Target, a clathrin/coatomer adaptor adaptin-like N-terminal domain-containing protein: MQTDNVELKKLVYLYLMNYAKSQPDLAIMAVNTFVKDCEDTNPLIRALAVRTMGCIRVEKITEYLCEPLRKCMKDEDPYVRKTAAVCVAKLHDMNPKLVEEQGISWFG

Starting design, a 93-residue minibinder: SAAIAREVRLAKELGKAFLRYGRKAAREADKNNKELLRHIRRIIRLSKILLRTVKEIIDGGDLSAAELNAKRPKSLMLILRIQSHVNEVMRAQ

The predicted pose of the binder on its target:
């Protein structure tokens, strides 16, 4: 069942990324999924959620992703932390002011 | 477009994967856990509805853009609802 969970999540996230490309205004509906999955007990799920958030380049939802990303920057798992740092860098390129206002302690 | 074609293909794959998961969970579930069984039944039911919705999109080759845009949010909502029930089933196990 746990292996099934990761593979199922990968399919869900592929769908969401593809949907966001064609309908970015509706990407907000996926925010709750990412927020919950960033708190999953499985670090592979947390990293997958973080990676997916960095791939969805919709400015409208960026402000809602800052808190989950801040938590993942301080995650116990080093792969989750590395993945979160890449995502923060991608969001900084898109919206530097918001990231600087929200995320000064990304690395602390 | 190519993005919509991929979206429909992924939704079909998800519907089949969700249904397979729901049926496996039904075989393995504690029959006395009514809340767990309710989530499992919803996974199965909603997955069947998702697959029907996808089939309507595939079979409706002359759908207008407005008709297609009305059916696409339904598939998204179904996928998110099914995933929420899957999360609950996995938490209980």
């Amino acid at each position: 069942m746990q292996t099934d969970n990761v593979e199922l999540k990968k399919l869900v996230y592929l769908y969401l990324m593809n949907y966001a490309k064609s309908q970015p205004d509706l990407a907000i509906m996926a925010v709750n999924t990412f927020v919950k999955d960033c708190e999953d007990t499985n670090p592979l799920i947390r990293a997958l959620a973080v990676r997916t958030m960095g791939c969805i380049r919709v400015e409208k939802i960026t402000e809602y992703l800052c808190e989950p990303l801040r938590k993942c920057m301080k995650d116990e798992d080093p792969y989750v932390r590395k993945t979160a740092a890449v995502c923060v860098a991608k969001l900084h390129d898109m919206n530097p002011k918001l990231v600087e206002e929200q995320g000064i302690s990304w690395f602390g | 477009s190519a993005a919509i074609a991929r979206e429909v293909r992924l939704a079909k794959e998800l519907g089949k994967a969700f249904l397979r998961y729901g049926r496996k969970a039904a075989r393995e579930a504690d029959k006395n856990n009514k809340e767990l069984l309710r989530h499992i039944r919803r996974i199965i039911r909603l997955s069947k509805i998702l697959l029907r919705t996808v089939k309507e999109i595939i079979d409706g080759g002359d759908l207008s853009a407005a008709e297609l845009n009305a059916k696409r949010p339904k598939s998204l909502m179904l996928i998110l609802r099914i995933q929420s029930h899957v999360n609950e089933v996995m938490r209980a196990q």

The site was a largely helical face of the target, including Leu8, Lys9, Val12, Tyr15, Asn18, Tyr19 and Met29. The binder lay against it with helices 1 and 4. All structures and binding effects here came from computation rather than experiment. Mutations refer to the binder, and each mutant was built on and compared with the working design, the best up to that point.

The first mutant was E7Q+A70P. In helix 1, Glu7 had packed against target Tyr15 and Tyr19 and hydrogen-bonded to Ser22, while Ala70, in a loop, had no steady contact. Predicted affinity rose, and this became the working design. Gln7 added target Asn18 to its packing partners and Pro70 grazed target Leu26, although the binder's hydrogen bonds to Ser22 disappeared. A neutral amide may suit this aromatic patch better than a charge, but the proline could also have contributed.

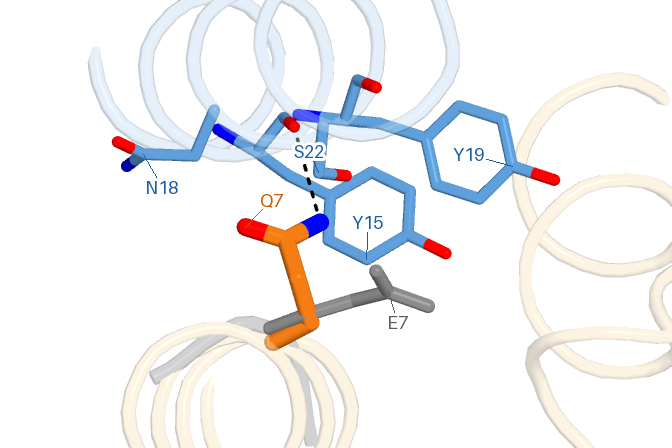
E7Q beside target Tyr15, Asn18, Tyr19 and Ser22, with the old side chain gray, the new one orange and target residues blue. In every panel, a dashed line is a polar contact in that particular model; the discussion ignores those that don't recur across predictions.

E13D+E67S+M90A shortened Glu13, which grazed target Leu11; Glu67, which had a backbone hydrogen bond with target Gln23; and Met90, which rested on target Asn5. The combination was predicted to be tolerated, with no real gain, so the working design stayed. Asp13 and Ser67 had no steady partners and Ala90 only brushed Asn5, suggesting that the original contacts were worth little.

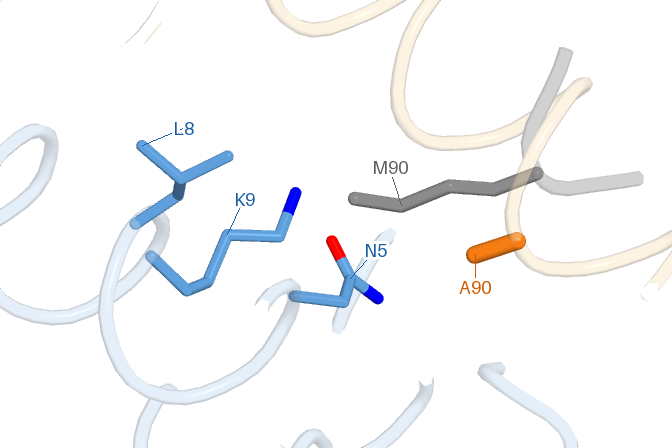
M90A with target Asn5, Leu8 and Lys9.

L76V+L80I+M90R lay entirely in helix 4. Leu76 had touched target Tyr15, Tyr19 and Met29, Leu80 had touched Met29, and Met90 had touched Asn5. The predicted effect was positive, and all three mutations were carried forward. Val76 kept both tyrosines, Ile80 reached target Leu16 as well as Met29, and Arg90 formed a salt bridge with target Asp40 despite lying near the positive Lys9. Binder Gln7 also gained a hydrogen bond to target Asn18. Better hydrophobic fit and the new charge pair were both plausible causes.

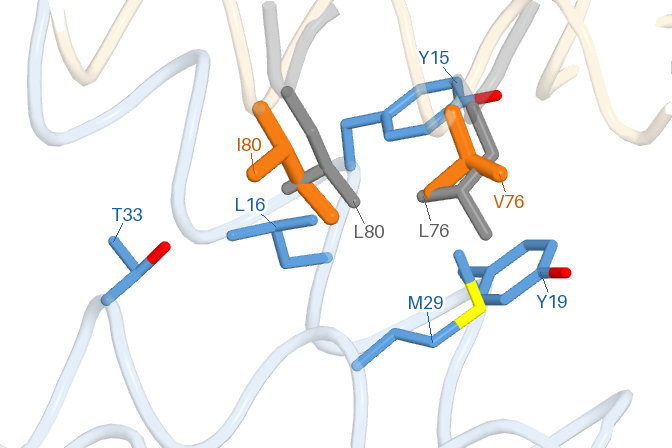
L76V and L80I among target Tyr15, Leu16, Tyr19, Met29 and Thr33.

In E28D+N87E, Glu28 had only skimmed target Met1, whereas Asn87 of helix 4 had hydrogen-bonded to target Lys9. Predicted affinity fell. Asp28 had no steady contact, and Glu87 made a salt bridge with Lys9 but sat close to target Asp37 and Asp40. Repulsion from those acids may have outweighed the attraction.

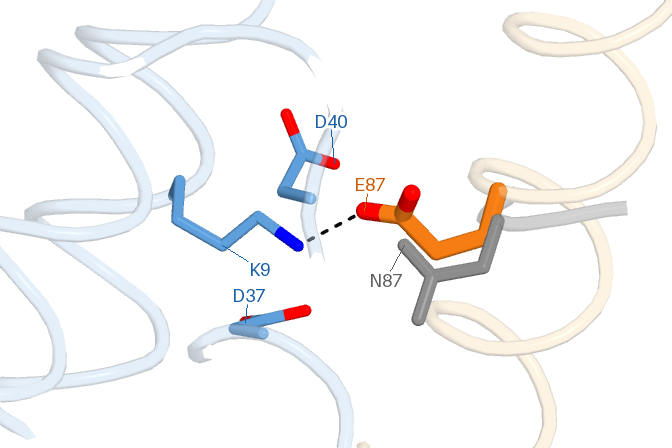
N87E near target Lys9, Asp37 and Asp40.

L10P+F18P replaced two residues of helix 1: Leu10, which lay on target Leu14 and Tyr15, and Phe18, which lay on target Leu8 and Val12. The pair was predicted to destabilize the complex severely, and no reliable binding arrangement emerged. Proline cannot donate a backbone hydrogen bond, so the mutations probably disrupted the helix besides removing hydrophobic surface.

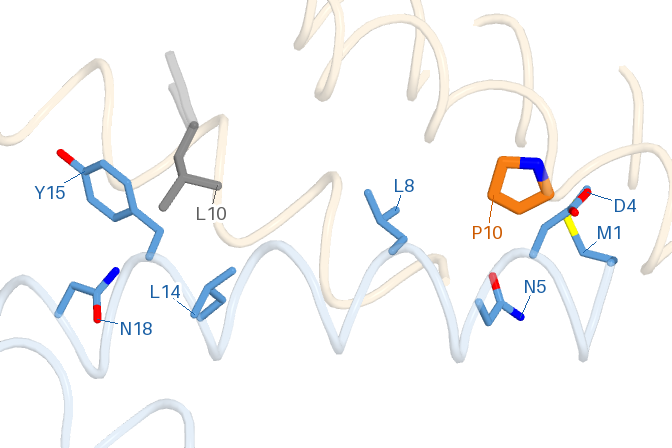
L10P, laid onto the earlier design's pose, with target Met1, Asp4, Asn5, Leu8, Leu14, Tyr15 and Asn18.

The next mutant, E13M+N87W, changed Glu13, at the edge of target Leu11, and Asn87, the partner of target Lys9. It was inferior by the score. Met13 remained marginal, while Trp87 leaned on target Lys36 and made no hydrogen bond to Lys9. A bulky ring was probably a poor substitute for a small amide among these charged residues.

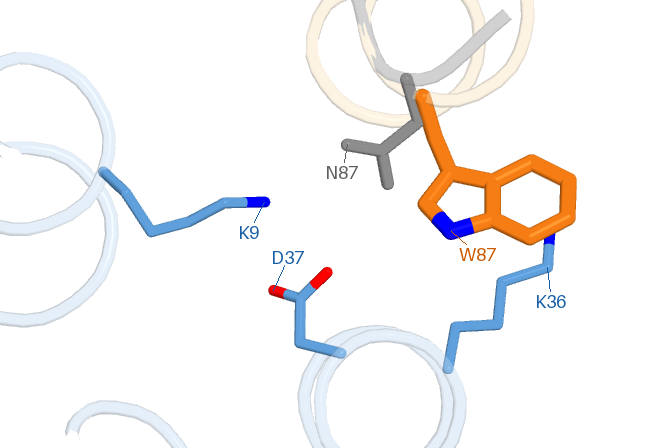
N87W with target Lys9, Lys36 and Asp37.

L14V+N87K combined a change at the same asparagine with one at binder Leu14, which had covered target Leu11, Val12 and Tyr15. The predicted effect was negative. Val14 no longer reached Tyr15, and Lys87 exchanged the Lys9 hydrogen bond for a salt bridge with target Asp37. Either the reduced packing or a positive charge so near Lys9 could have been responsible.

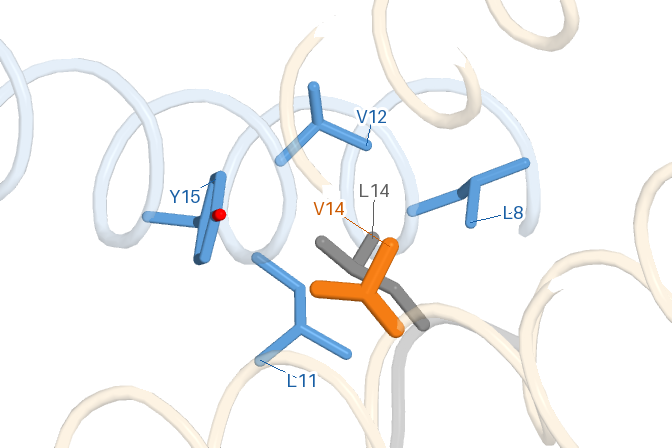
L14V against target Leu8, Leu11, Val12 and Tyr15.

Before L10A+L68K+V76Y, Leu10 had packed on target Leu14 and Tyr15, Leu68 had brushed target Gln23, and Val76 had sat against target Tyr15 and Tyr19. The mutations were predicted to be damaging. Tyr76 extended to target Leu16 and Leu26 and hydrogen-bonded to the Leu26 backbone, but Ala10 hardly reached Tyr15, Lys68 had no steady partner, and binder Gln7 lost its hold on Tyr15. The gains on helix 4 apparently failed to offset the losses on helix 1.

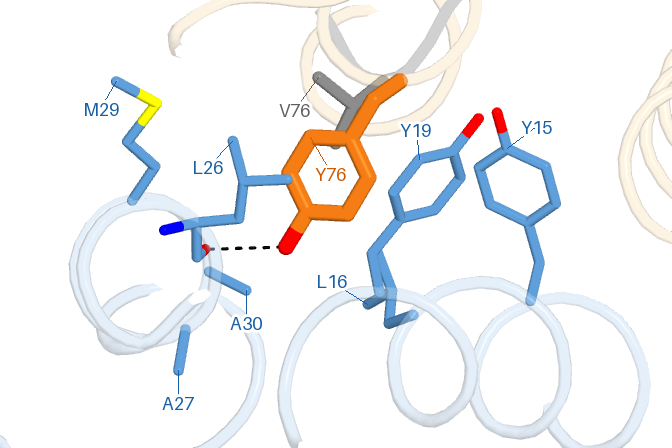
V76Y with target Tyr15, Leu16, Tyr19, Leu26, Ala27, Met29 and Ala30.

V76P+I79V altered two helix 4 residues that shared target Tyr15, with Val76 also touching Tyr19. Predicted affinity fell sharply. Both replacements kept those partners, yet the binder shifted and its Gln7 lost its hydrogen bonds to the target's Tyr15 backbone and Asn18. A local change in backbone or packing may thus have been felt across both binding helices.

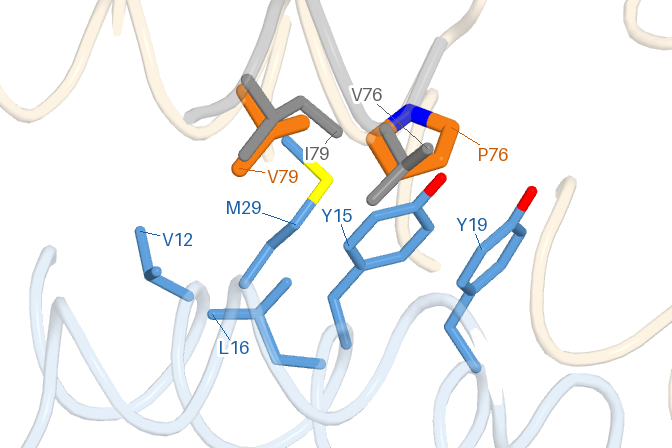
V76P and I79V beside target Val12, Tyr15, Leu16, Tyr19 and Met29.

Q7P+Q83Y+N87D replaced three amides. Gln7 had bonded to the target's Tyr15 backbone and Asn18, Gln83 in helix 4 had packed on target Lys9 and Val12, and Asn87 had bonded to Lys9. The predicted effect was strongly negative. Pro7 retained only a glancing contact with Tyr15. Tyr83 hydrogen-bonded to target Lys9 and Asp37, while Asp87 paired with target Lys9 and Lys36 but lay near Asp37. A proline in helix 1, crowding at 83 and repulsion at 87 were all possible causes.

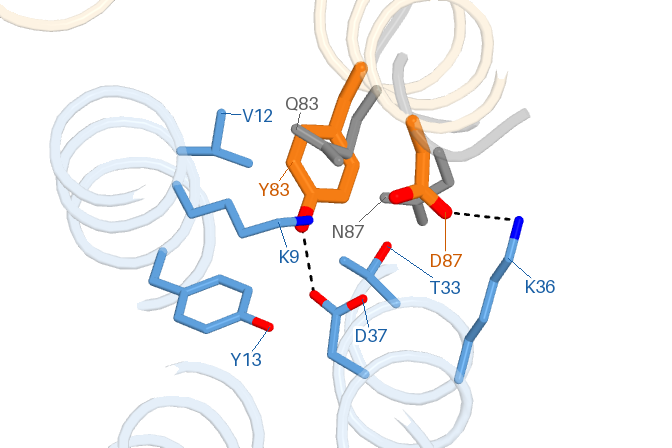
Q83Y and N87D with target Lys9, Val12, Tyr13, Thr33, Lys36 and Asp37.

In K24S+Q83H, the outgoing Lys24 of helix 1 had packed on target Met1 and formed a salt bridge with Asp4, and Gln83 had rested on target Lys9 and Val12. The pair was predicted to stabilize the complex and entered the working design. Ser24 gave up the salt bridge. His83 kept the earlier packing, added target Thr33, and hydrogen-bonded to both Lys9 and Asp37, and binder Asn87 now bonded to Asp37 too. Histidine's compact ring can both donate and accept hydrogen bonds, which made this network the likelier source of the gain, though neither mutation was tested alone.

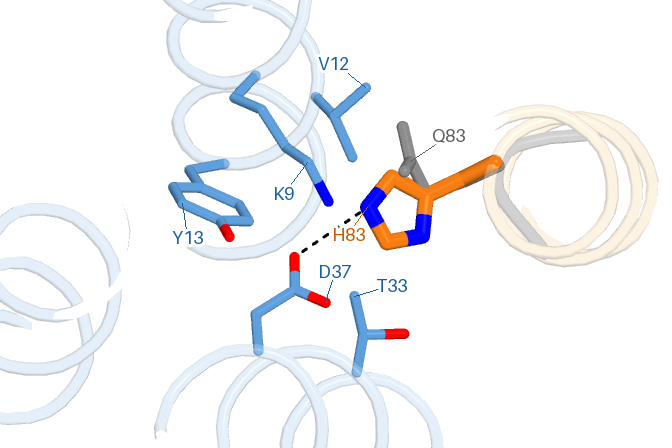
Q83H among target Lys9, Val12, Tyr13, Thr33 and Asp37.

A11I+Y21S+I79V involved Ala11, which just reached target Tyr15; Tyr21, which lay on target Leu8; and Ile79, which packed on Tyr15. This mutant was inferior by the score. Ile11 and Val79 both packed on Tyr15, but Ser21 left Leu8 nearly untouched, and binder His83 lost its packing on target Lys9 and Thr33. Those losses may have exceeded the benefit of filling space at position 11.

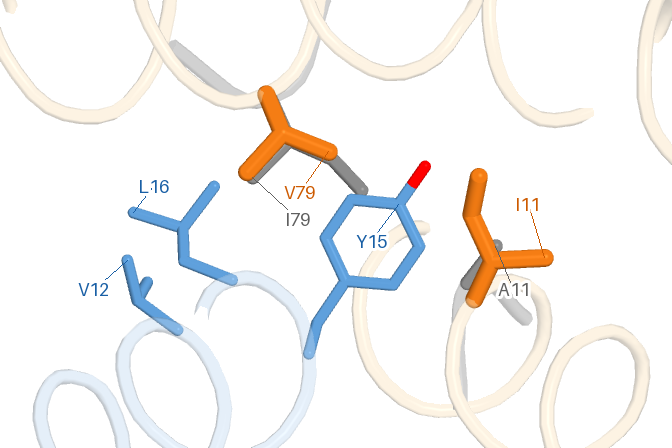
I79V and A11I with target Val12, Tyr15 and Leu16.

For R6T+F18H+V76W, the earlier contacts were Arg6 lightly on target Asn18, Phe18 on target Leu8 and Val12, and Val76 on target Tyr15 and Tyr19. Predicted affinity dropped steeply. Thr6 stayed peripheral, and the more polar His18 lost Val12. Trp76 spread onto target Leu16, Leu26 and Ala30, while binder Gln7 lost its hydrogen bonds. As with tyrosine, a large ring at 76 coincided with weaker Gln7 contacts, hinting that it displaced helix 1.

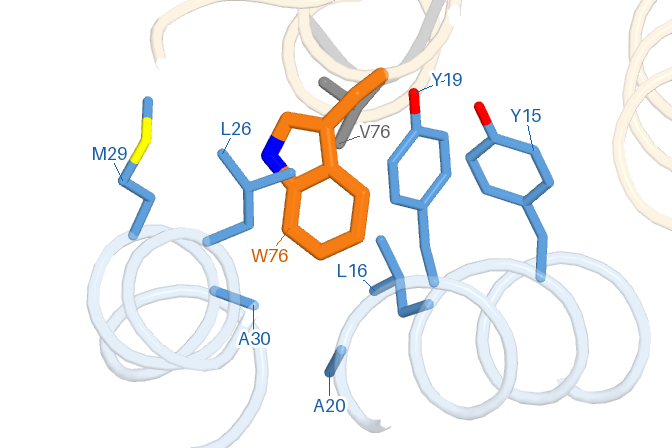
V76W with target Tyr15, Leu16, Tyr19, Ala20, Leu26, Met29 and Ala30.

I79F+R90Y put aromatic rings in place of Ile79, on target Tyr15, and Arg90, salt-bridged to target Asp40. The change was predicted to destabilize the complex. Phe79 reached target Val12, Leu26 and Met29 as well, but the binder moved and its Gln7 again lost its hydrogen bonds. Tyr90 packed on target Asn5 and offered Asp40 only a hydrogen bond. Excess bulk at 79 or the missing charge pair could explain the result.

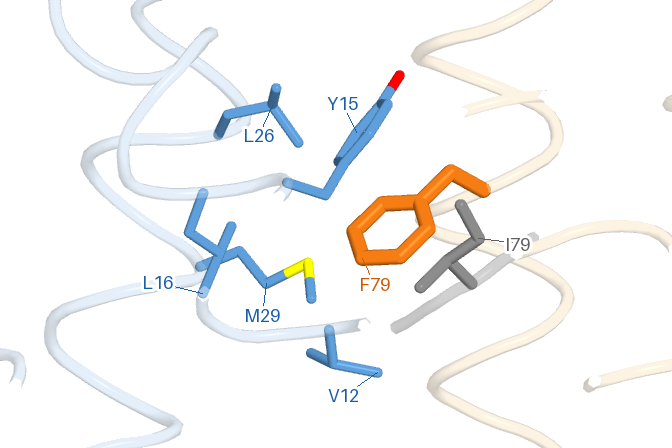
I79F against target Val12, Tyr15, Leu16, Leu26 and Met29.

Q7E+H83Y changed the hydrogen-bonding residues at both ends of the site: Gln7, at target Tyr15 and Asn18, and His83, at target Lys9 and Asp37. It was predicted to be highly damaging. Glu7 packed on target Tyr15 and Tyr19 without glutamine's hydrogen bonds. Tyr83 reproduced histidine's bonds, but binder Asn87 lost its link to Asp37, so the longer ring may have crowded the network.

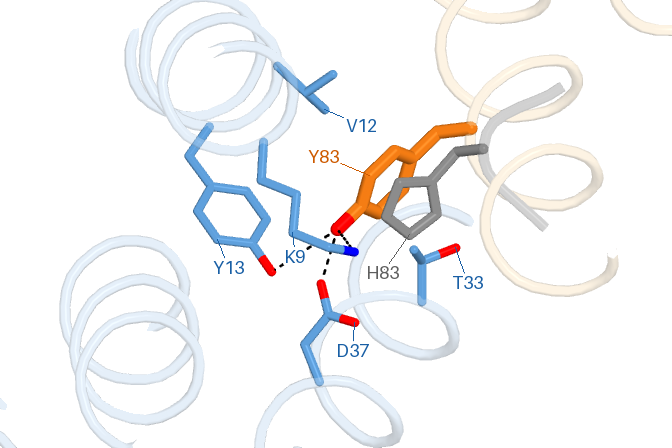
H83Y with target Lys9, Val12, Tyr13, Thr33 and Asp37.

Q7E+I80L restored the starting residues at Gln7, bonded to target Tyr15 and Asn18, and Ile80, packed on target Leu16 and Met29. Predicted affinity fell. Leu80 kept the same partners, whereas Glu7 again lacked the hydrogen bonds, probably because a carboxylate cannot donate to a backbone carbonyl. The loss was smaller than with Q7E+H83Y, suggesting that Tyr83 had carried a cost of its own.

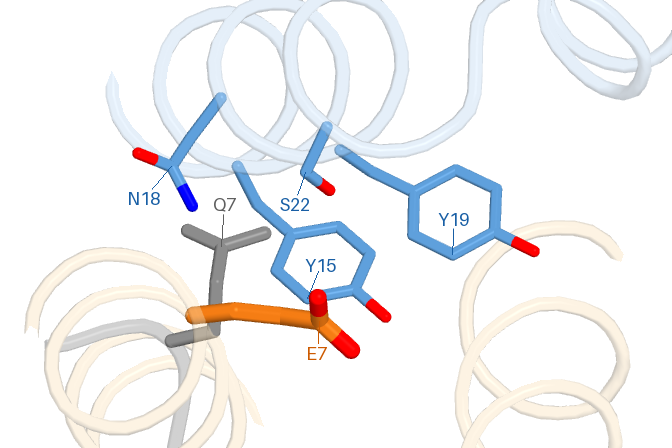
Q7E beside target Tyr15, Asn18, Tyr19 and Ser22.

R6S+A11F+H83W replaced Arg6 and Ala11, which grazed target Asn18 and Tyr15 respectively, and His83, which linked target Lys9 and Asp37. The mutant was far inferior by the score and had no dependable modelled pose, so its contacts could not supply a reason. Large rings on both binding helices may have kept the surfaces from closing.

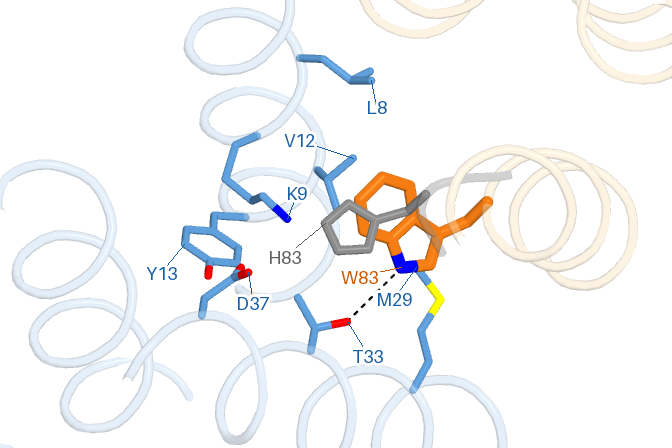
H83W with target Leu8, Lys9, Val12, Tyr13, Met29, Thr33 and Asp37.

I79L+I80V altered the neighboring isoleucines of helix 4, the first on target Tyr15 and the second on target Leu16 and Met29. The predicted effect was negative. Leu79 still packed on Tyr15, but Val80 only skimmed Leu16, Met29 and Thr33, and binder Tyr21 lost its packing on target Leu8. Valine was probably too short to fill the space at 80.

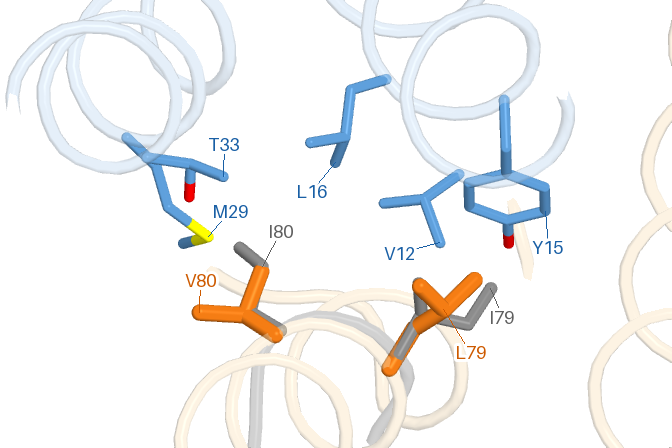
I80V and I79L with target Val12, Tyr15, Leu16, Met29 and Thr33.

The best design overall carried E7Q+K24S+A70P+L76V+L80I+Q83H+M90R. It was far superior to the starting design by the score, and its interface was predicted with confidence.

Final design: SAAIARQVRLAKELGKAFLRYGRSAAREADKNNKELLRHIRRIIRLSKILLRTVKEIIDGGDLSAAELNPKRPKSVMLIIRIHSHVNEVRRAQ

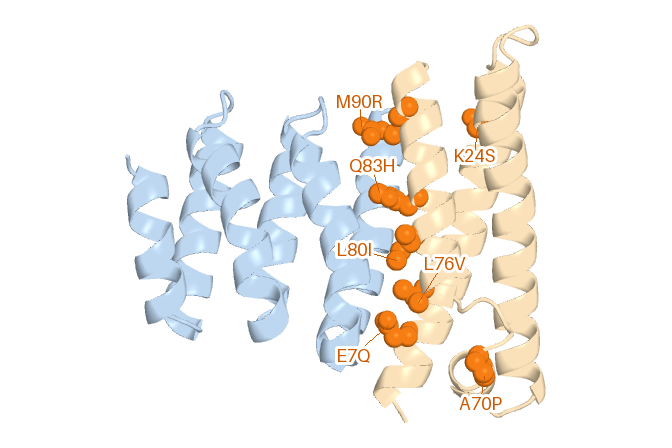
The whole final complex, with the target pale blue, the binder pale orange and the side chains that differ from the start as orange spheres.

Since mutations always came in groups, preferences at single positions remained inferences. On helix 1, the predictions favored a neutral hydrogen-bonding Gln7 at the target's Tyr15 and Asn18, followed by a hydrophobic stripe of binder Leu10, Leu14, Phe18 and Tyr21 over target Leu8, Leu11, Val12, Leu14 and Tyr15. On helix 4, they favored the moderately sized nonpolar Val76, Met77, Ile79 and Ile80 against target Tyr15, Leu16, Tyr19 and Met29. Further along, they favored compact polar His83 and Asn87 between target Lys9 and Asp37, and a positive Arg90 facing target Asp40.

The predictions disfavored prolines in either binding helix, smaller or more polar residues in the hydrophobic stripe, glutamate at 7, valine at 79 or 80, large rings at 76, 79, 83 or 87, and a charge of either sign at 87. New contacts gave no predicted benefit in mutants that lost the Gln7 hydrogen bonds.